A phenylalanine at the start of a helix offered its ring to several binder side chains at once, forming the landmark of a site in which an aromatic patch lay beside a more polar loop. The site belonged to a Rap1a immunity protein domain-containing protein from an unclassified Marinobacter, and the binder was a three-helix miniprotein of 79 residues. Nothing here was measured: the structures and the effects on binding were computed, and are best read as plausible guesses.

Target sequence: MILALLPGAAFASGNKLLDHCNAAIDFMDNEPANPDFGALGYCFGMMQGVTNTNAMYEVQLGKDALFCAPEAGLNNGQAARIVVKYLKDNPKELHRHGTILAISAFMQAYPCE

Starting binder sequence: MTLEEKVRRHSRKRAAADELIERFYEVQARYRASGGGDEAAKREMDELLIQIYKIIRDMPIDLSHRYILALLEALRRSR

Modelled complex:
């Protein structure tokens, strides 16, 4: 009974990330009358979490970062656009974990030389 | 700019969002007390969330690679 009441695994797949970050892009571009505030929090939280963590590897642990943000800087809105493009370009990968796909998107867009 | 100045600037941007979030919870409490009938509170909640997410959209990535390198250089020079 307790197991039957547990929600199904909340799979944080690339499908979920794409859906939620599309809502964030819609918010930024179209100012919809009814923004999906939950999706915005999910998308921008993922952008901030992944990029902050990558930056810590180089500063705190002495390891090379997985990707290298541009010299001009990167904000959460631009990061979301980069990830959405990658996900749309790679539909075969959408079943994989969203965090892995976000990292892959940034590695493709901002490889370290 | 010193490391402490950079940290204070970042903290001030977060403080602006935090003030809006605290206001949001105050208005939400009124909305809940009304049983969902307070339309003005609902509109204010939505307006606050829009303002909050515009700030979050425009936040630079905390401790971004470039800011982190600047902080490391500042720490090296303070030795």
């Amino acid at each position: 009974m307790i197991l039957a009441l547990l929600p199904g695994a909340a799979f944080a797949s690339g499908n979920k990330l794409l859906d939620h970050c599309n809502a964030a892009i819609d918010f930024m571009d179209n100012e919809p009358a009814n923004p999906d505030f939950g999706a915005l929090g999910y998308c921008f939280g993922m952008m901030q979490g992944v990029t902050n963590t990558n930056a810590m590897y180089e500063v705190q642990l002495g390891k090379d970062a997985l990707f290298c943000a541009p010299e001009a800087g990167l904000n959460n809105g631009q990061a979301a656009r980069i990830v959405v493009k990658y996900l749309k370009d790679n539909p075969k990968e959408l079943h994989r974990h969203g965090t892995i796909l976000a990292i892959s998107a940034f590695m493709q867009a901002y490889p370290c030389e | 700019m010193t490391l402490e100045e950079k940290v204070r600037r970042h903290s001030r941007k977060r403080a602006a969002a935090d003030e809006l979030i605290e206001r949001f919870y105050e208005v939400q409490a009124r909305y809940r007390a009304s049983g969902g009938g307070d339309e003005a509170a609902k509109r204010e909640m939505d307006e606050l969330l829009i303002q909050i997410y515009k700030i979050i959209r425009d936040m630079p990535i905390d401790l971004s690679h470039r800011y982190i390198l600047a902080l490391l250089e500042a720490l090296r020079r303070s030795r």

The binder's second helix lay across that landmark, Phe37, and the target's Phe27 and Phe44, while binder backbone groups formed hydrogen bonds to the target's Leu74, Asn76 and Gly77. Each new design was made from the best so far, called the working design, and compared with it.

The first design combined I61L and S64F in the third helix. Binder Ile61 had rested against target Thr51 and Leu74, sharing a backbone hydrogen bond with the latter; Ser64 had no steady partner. When these mutations were introduced, the predicted complex was far weaker. No reliable binding arrangement emerged, so either the altered branching or the added ring might have been responsible.

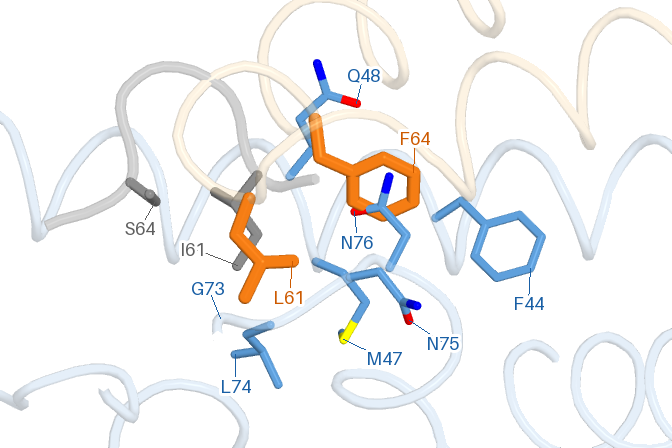
I61L and S64F laid onto the earlier pose near target Gln48, Leu74 and Asn76, with old side chains gray, new ones orange and target residues blue. Each close-up shows one of several predicted models, with close polar atoms joined by dashes; the description keeps to bonds found in a majority of the models.

R57E and D62K reversed two charges. Binder Arg57 had touched target Met28 and bonded through its backbone to Asn76 and Gly77, while the binder's Asp62 grazed target Gln48 and Asn52. With the pair tried, modelled binding dropped. The binder could not be placed with confidence; one possibility was that a carboxylate at position 57 suited its nonpolar surroundings poorly.

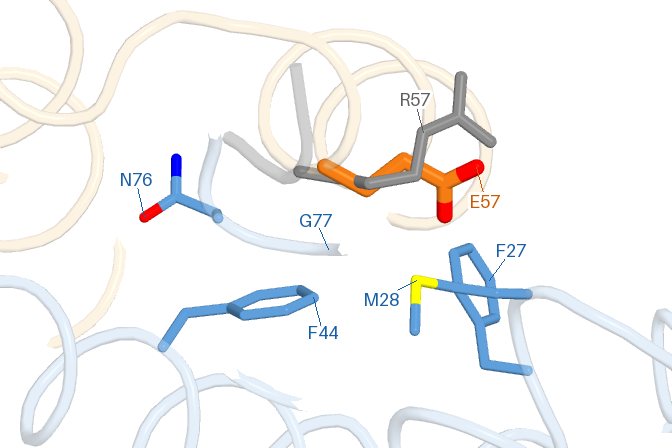
R57E beside target Phe27, Met28 and Phe44.

L49A and I68V shortened binder Leu49, which lay against target Phe37, and binder Ile68, which had no lasting contact. Assessed against the target, this variant showed essentially no change in predicted affinity and was not kept. Ala49 still reached Phe37, Val68 met target Met56 and Val59, and binder Lys6 bonded to the backbone of target Glu71. A full leucine at position 49 seemed dispensable in this pairing.

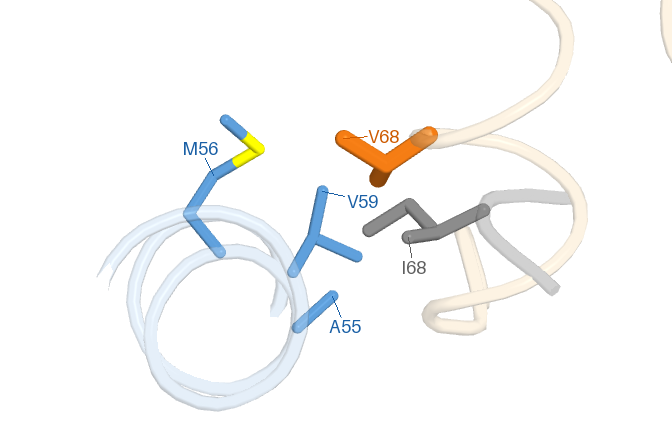
I68V with target Ala55, Met56 and Val59.

L75F enlarged a third-helix leucine that had no consistent hold on the target. Following this mutation, the computed complex was about equally stable. The new ring met target Phe37, and binder Ile56 and Ile68 settled against target Asn76 and Gln48, respectively. These extra contacts brought no evident benefit, and the starting design stayed in place.

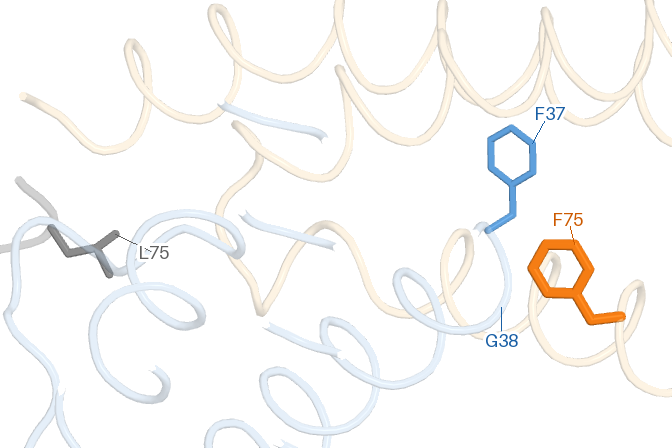
L75F near target Phe37 and Gly38, with the old binder laid onto the new pose.

L49Y and S64W put aromatic rings in place of binder Leu49, a neighbour of target Phe37, and the unengaged Ser64. On its own, this design was expected to bind far less tightly than the working design. It had no dependable pose. Crowding was a plausible cause, although it could have arisen at either position.

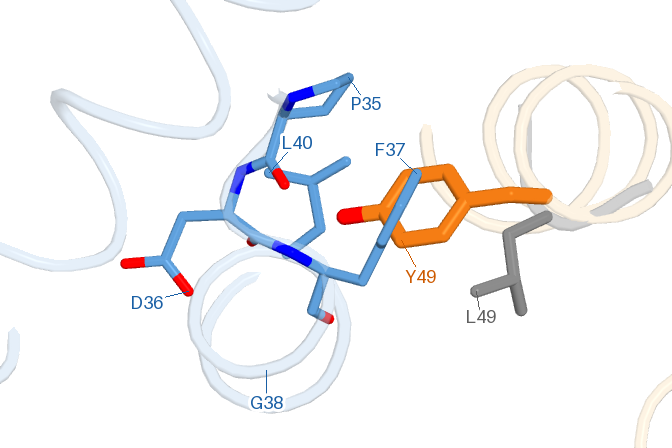
L49Y laid onto the earlier pose near target Pro35, Phe37 and Leu40.

S64R and L72N changed two third-helix residues, neither in steady contact with the target. With both introduced, the modelled complex was much weaker, and its geometry was uncertain. Arginine may have lacked room, or asparagine, a poor helix former, may have unsettled the binder itself.

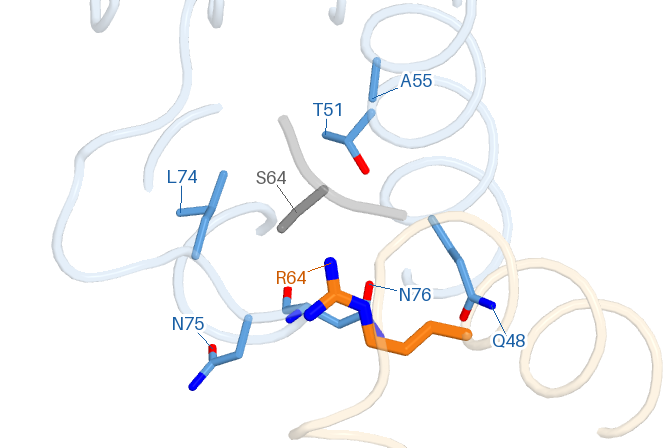
S64R laid onto the earlier pose near target Gln48, Thr51 and Asn76.

Y53F was paired with I68V. Binder Tyr53 had nestled among target Phe27, Phe37, Leu40, Gly41 and Phe44, hydrogen bonding to the backbones of Phe37 and Gly41; binder Ile68 had no regular partner. When the pair was tried, predicted binding rose, and this became the working design. Phe53 kept the same neighbours without the hydrogen bonds, and Val68 made no steady contact. A buried hydroxyl must repay the cost of leaving water, and this one perhaps had not, though neither mutation was tested alone.

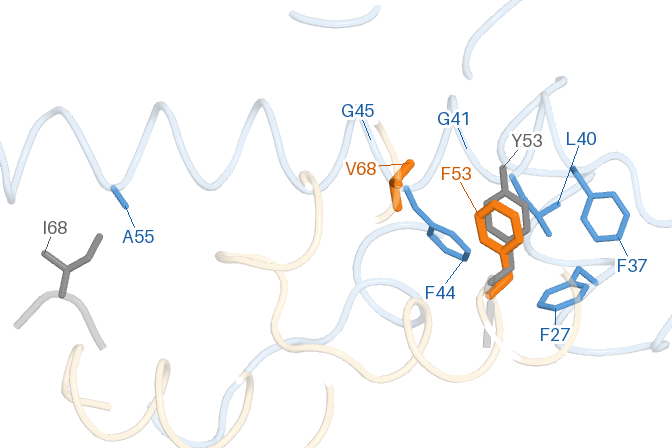
Y53F and I68V with target Phe27, Phe37, Gly41, Phe44 and Ala55.

K54R and D58L came next, in the second helix. Binder Lys54 had leaned on target Phe27 and formed a salt bridge with target Glu31, while binder Asp58 only brushed target Asn75. The variant registered a large loss in computed affinity. Without a trustworthy pose, the cause remained open, but keeping a positive charge at position 54 was not enough to protect this pair.

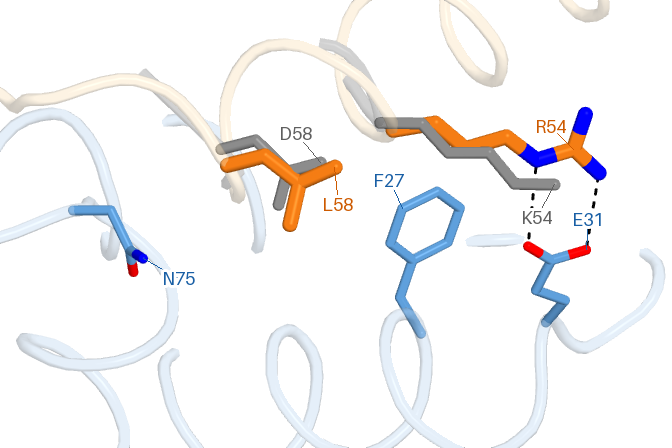
K54R and D58L with target Phe27, Glu31 and Asn75.

R57V replaced the binder arginine that touched target Met28 and shared backbone bonds with Asn76 and Gly77. Following this mutation, the predicted complex was more stable, and the valine was carried forward. It reached target Phe27 and Phe44 as well as Met28 and kept the Gly77 bond. Target Asn76 lost its bond to position 57 but gained contacts with binder Ile56 and Met59, and the backbone of binder Met1 bonded to target Glu71. A compact hydrocarbon probably matched the aromatic patch better than a long, charged chain.

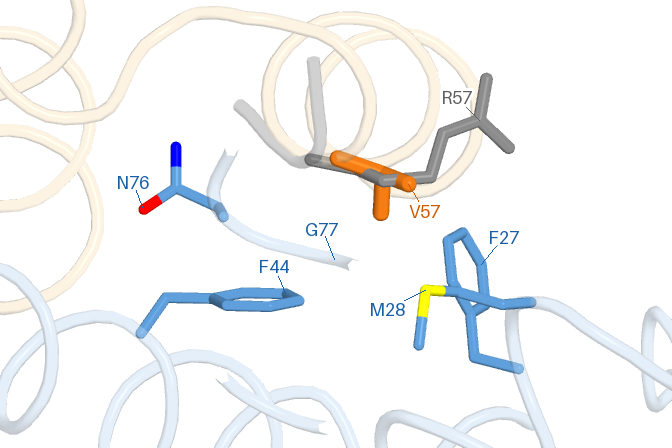
R57V among target Phe27, Met28, Phe44, Asn76 and Gly77.

K54A trimmed the binder lysine that lay along target Phe27 and paired with Glu31. Taken alone, it was predicted to bind less tightly than the working design. Alanine scarcely reached Phe27 and could form no salt bridge. The recently gained contacts of binder Met1, Ile56 and Met59 also vanished, although binder His65 met target Ala55. Both the length and the charge of lysine may have been useful.

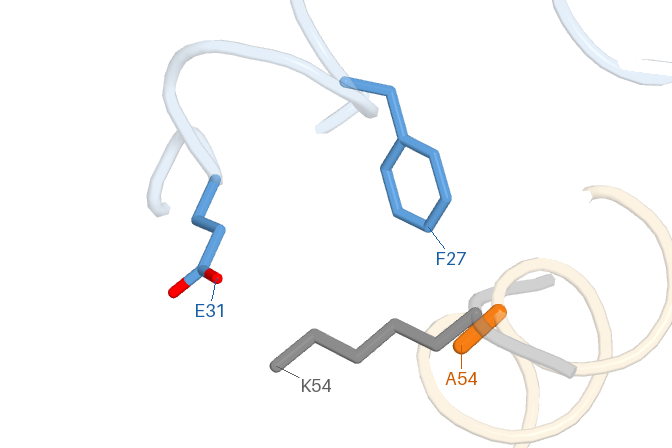
K54A opposite target Phe27 and Glu31.

V57E placed an acid where the binder's valine had met target Phe27, Met28 and Phe44. Once it was introduced, the computed complex was far weaker. Glu57 retained Met28 and the backbone bond to target Gly77 but lost both rings. This supported the inference that the position called for nonpolar packing, and agreed with the earlier design containing R57E.

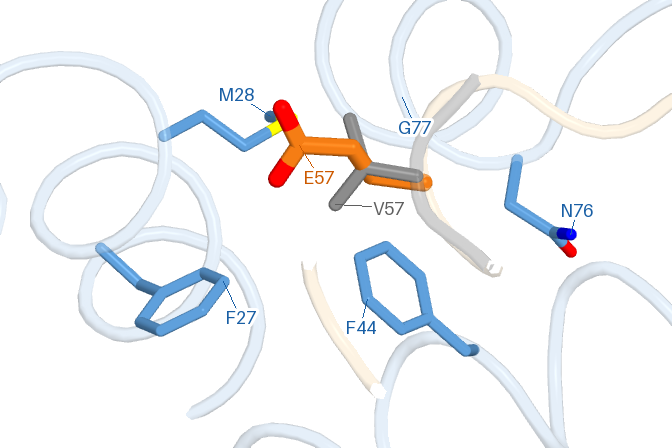
V57E beside target Phe27, Met28, Phe44 and Gly77.

L49E and S64K added charges at binder Leu49, against target Phe37, and binder Ser64, which by now hydrogen bonded to target Asn76. With these tried, modelled binding fell steeply, and no convincing pose remained. An acid beside the ring or a long chain in the serine's place could each have been costly.

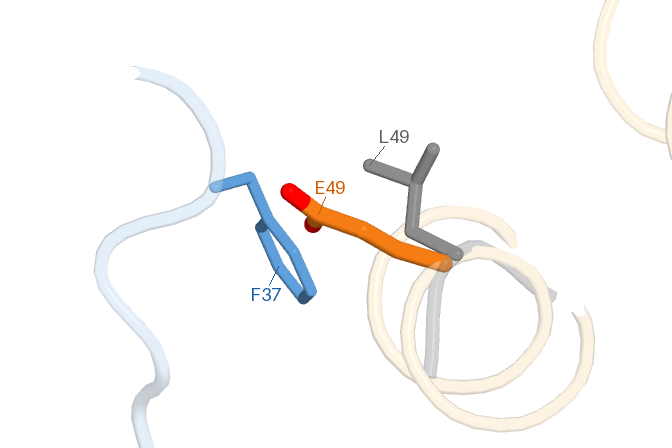
L49E laid onto the earlier pose beside target Phe37.

K6R and R14L altered the first helix, where Lys6 had skimmed target Glu71 and binder Arg14 had no stable contact. This variant showed a gain in predicted affinity and became the working design. Arg6 only grazed target Glu71 and Ala72, and Leu14 found no steady partner, so the contacts did not explain the gain.

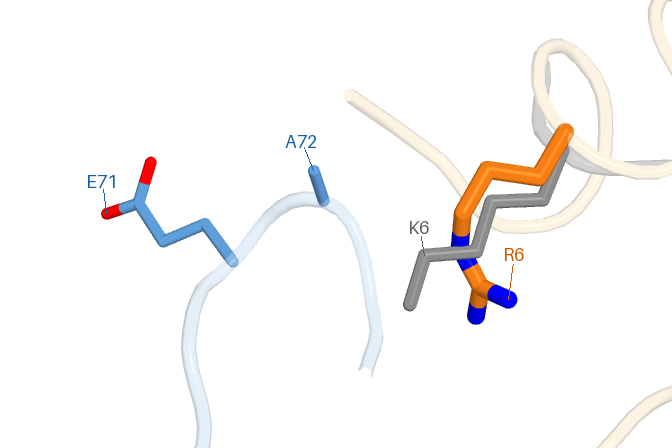
K6R near target Glu71 and Ala72.

I50L and M59F changed binder Ile50, which rested on target Pro35 and Phe37, and the binder's loop residue Met59, whose backbone bonded to target Asn76. Following these mutations, the modelled complex was much less stable. Leu50 shifted to target Phe27, and Phe59 kept only part of the bonding to Asn76. New hydrogen bonds appeared around the binder loop, but binder Asp46, Lys54 and Ile56 lost their packing against target Phe37, Phe27 and Asn76, respectively. The second helix may have been reseated less favorably, through either mutation.

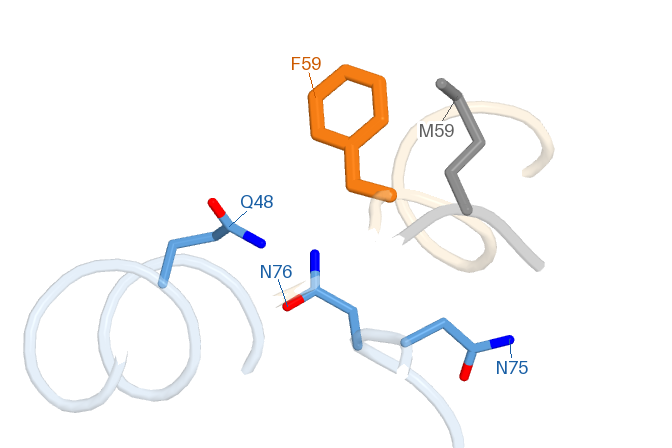
M59F with target Gln48, Asn75 and Asn76.

P60N and L72W replaced the binder's loop proline, in glancing contact with target Leu74, Asn75 and Asn76, and binder Leu72, which now lay on target Gly41. This design was expected to bind far less tightly than the working design. Its placement was unresolved. Losing proline might have loosened the loop, or tryptophan might have been too broad to fit against the target helix.

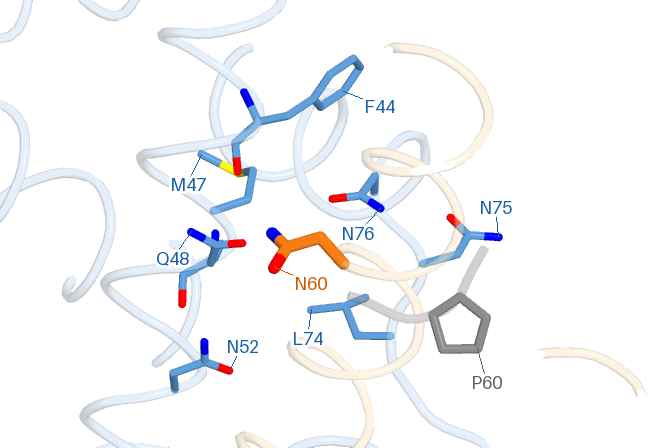
P60N laid onto the earlier pose near target Leu74, Asn75 and Asn76.

K54M exchanged the binder lysine, still resting on target Phe27, for an uncharged chain of similar reach. With it introduced, the predicted complex was weaker. Met54 kept the ring contact, but binder Ile56 and Met59 lost some of their hold on target Asn76. Together with K54A, this suggested that the charge mattered, although the salt bridge to target Glu31 was not evident in the working design at this stage.

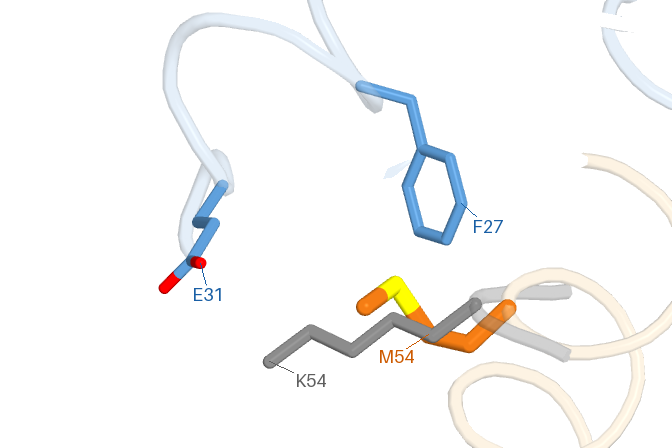
K54M facing target Phe27 and Glu31.

H65A and L72R changed third-helix residues that had touched target Gln48 and Gly41, respectively. When the two were tried, computed binding rose, and both were kept. Ala65 and Arg72 retained those partners, while binder Phe53 lost its contact with Gly41. The contacts offered no clear explanation, and the credit could not be divided.

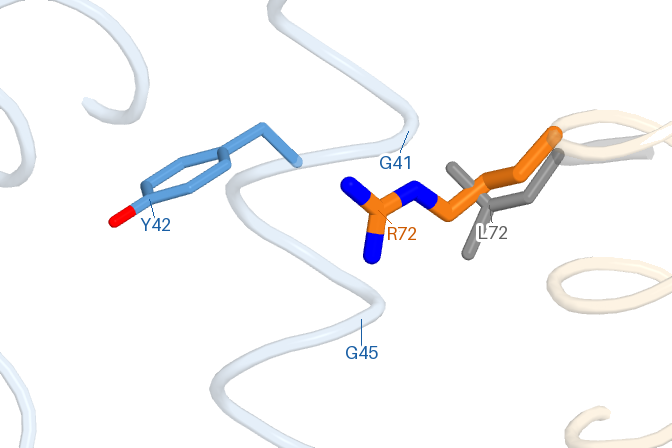
L72R beside target Gly41, Tyr42 and Gly45.

That design was the best overall. It carried K6R, R14L, Y53F, R57V, H65A, I68V and L72R, had a confidently modelled interface, and was predicted to bind far better than the start.

Final binder sequence: MTLEERVRRHSRKLAAADELIERFYEVQARYRASGGGDEAAKREMDELLIQIFKIIVDMPIDLSARYVLALREALRRSR

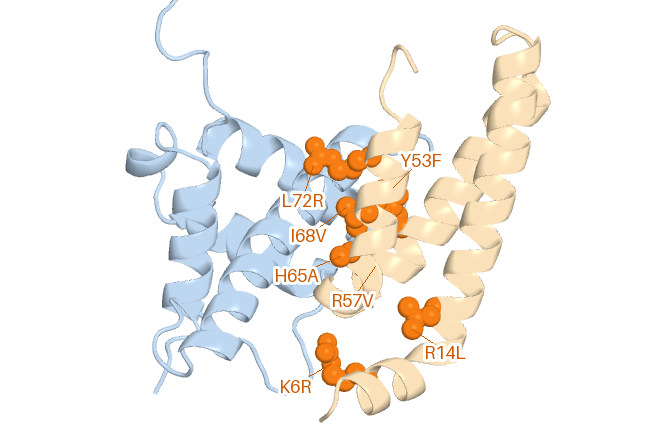
The whole final complex, with the target pale blue, the binder pale orange and side chains that differ from the start as orange spheres.

The predictions favored a nonpolar second-helix face against the target's Phe27, Phe37 and Phe44. Binder Phe53 lay at its centre, flanked by Leu49, Ile50, Ile56 and Val57, with Asp46 and third-helix Leu75 also meeting target Phe37. The clearest single preferences were valine over arginine or glutamate at binder position 57, and lysine over alanine or methionine at 54, where the final complex showed a salt bridge to target Glu31.

Beside this patch, the favored binder used the backbone of Ile56, Val57, Met59 and Ile61 to bond with target Leu74, Asn76 and Gly77. Binder Ile61 added branched nonpolar packing, Ser64 bonded to target Asn76, and binder Arg6 reached the backbone of target Ala72. Small side chains at binder positions 65 and 68 lay against target Gln48, and arginine was accommodated at 72. The predictions argued against an acid at 57 and against removing the charge at 54. Less certainly, because these mutations always came in pairs, they disfavored large side chains at 64, tyrosine or glutamate at 49, leucine in place of isoleucine at 50 or 61, and the substitutions tried at 58 to 60.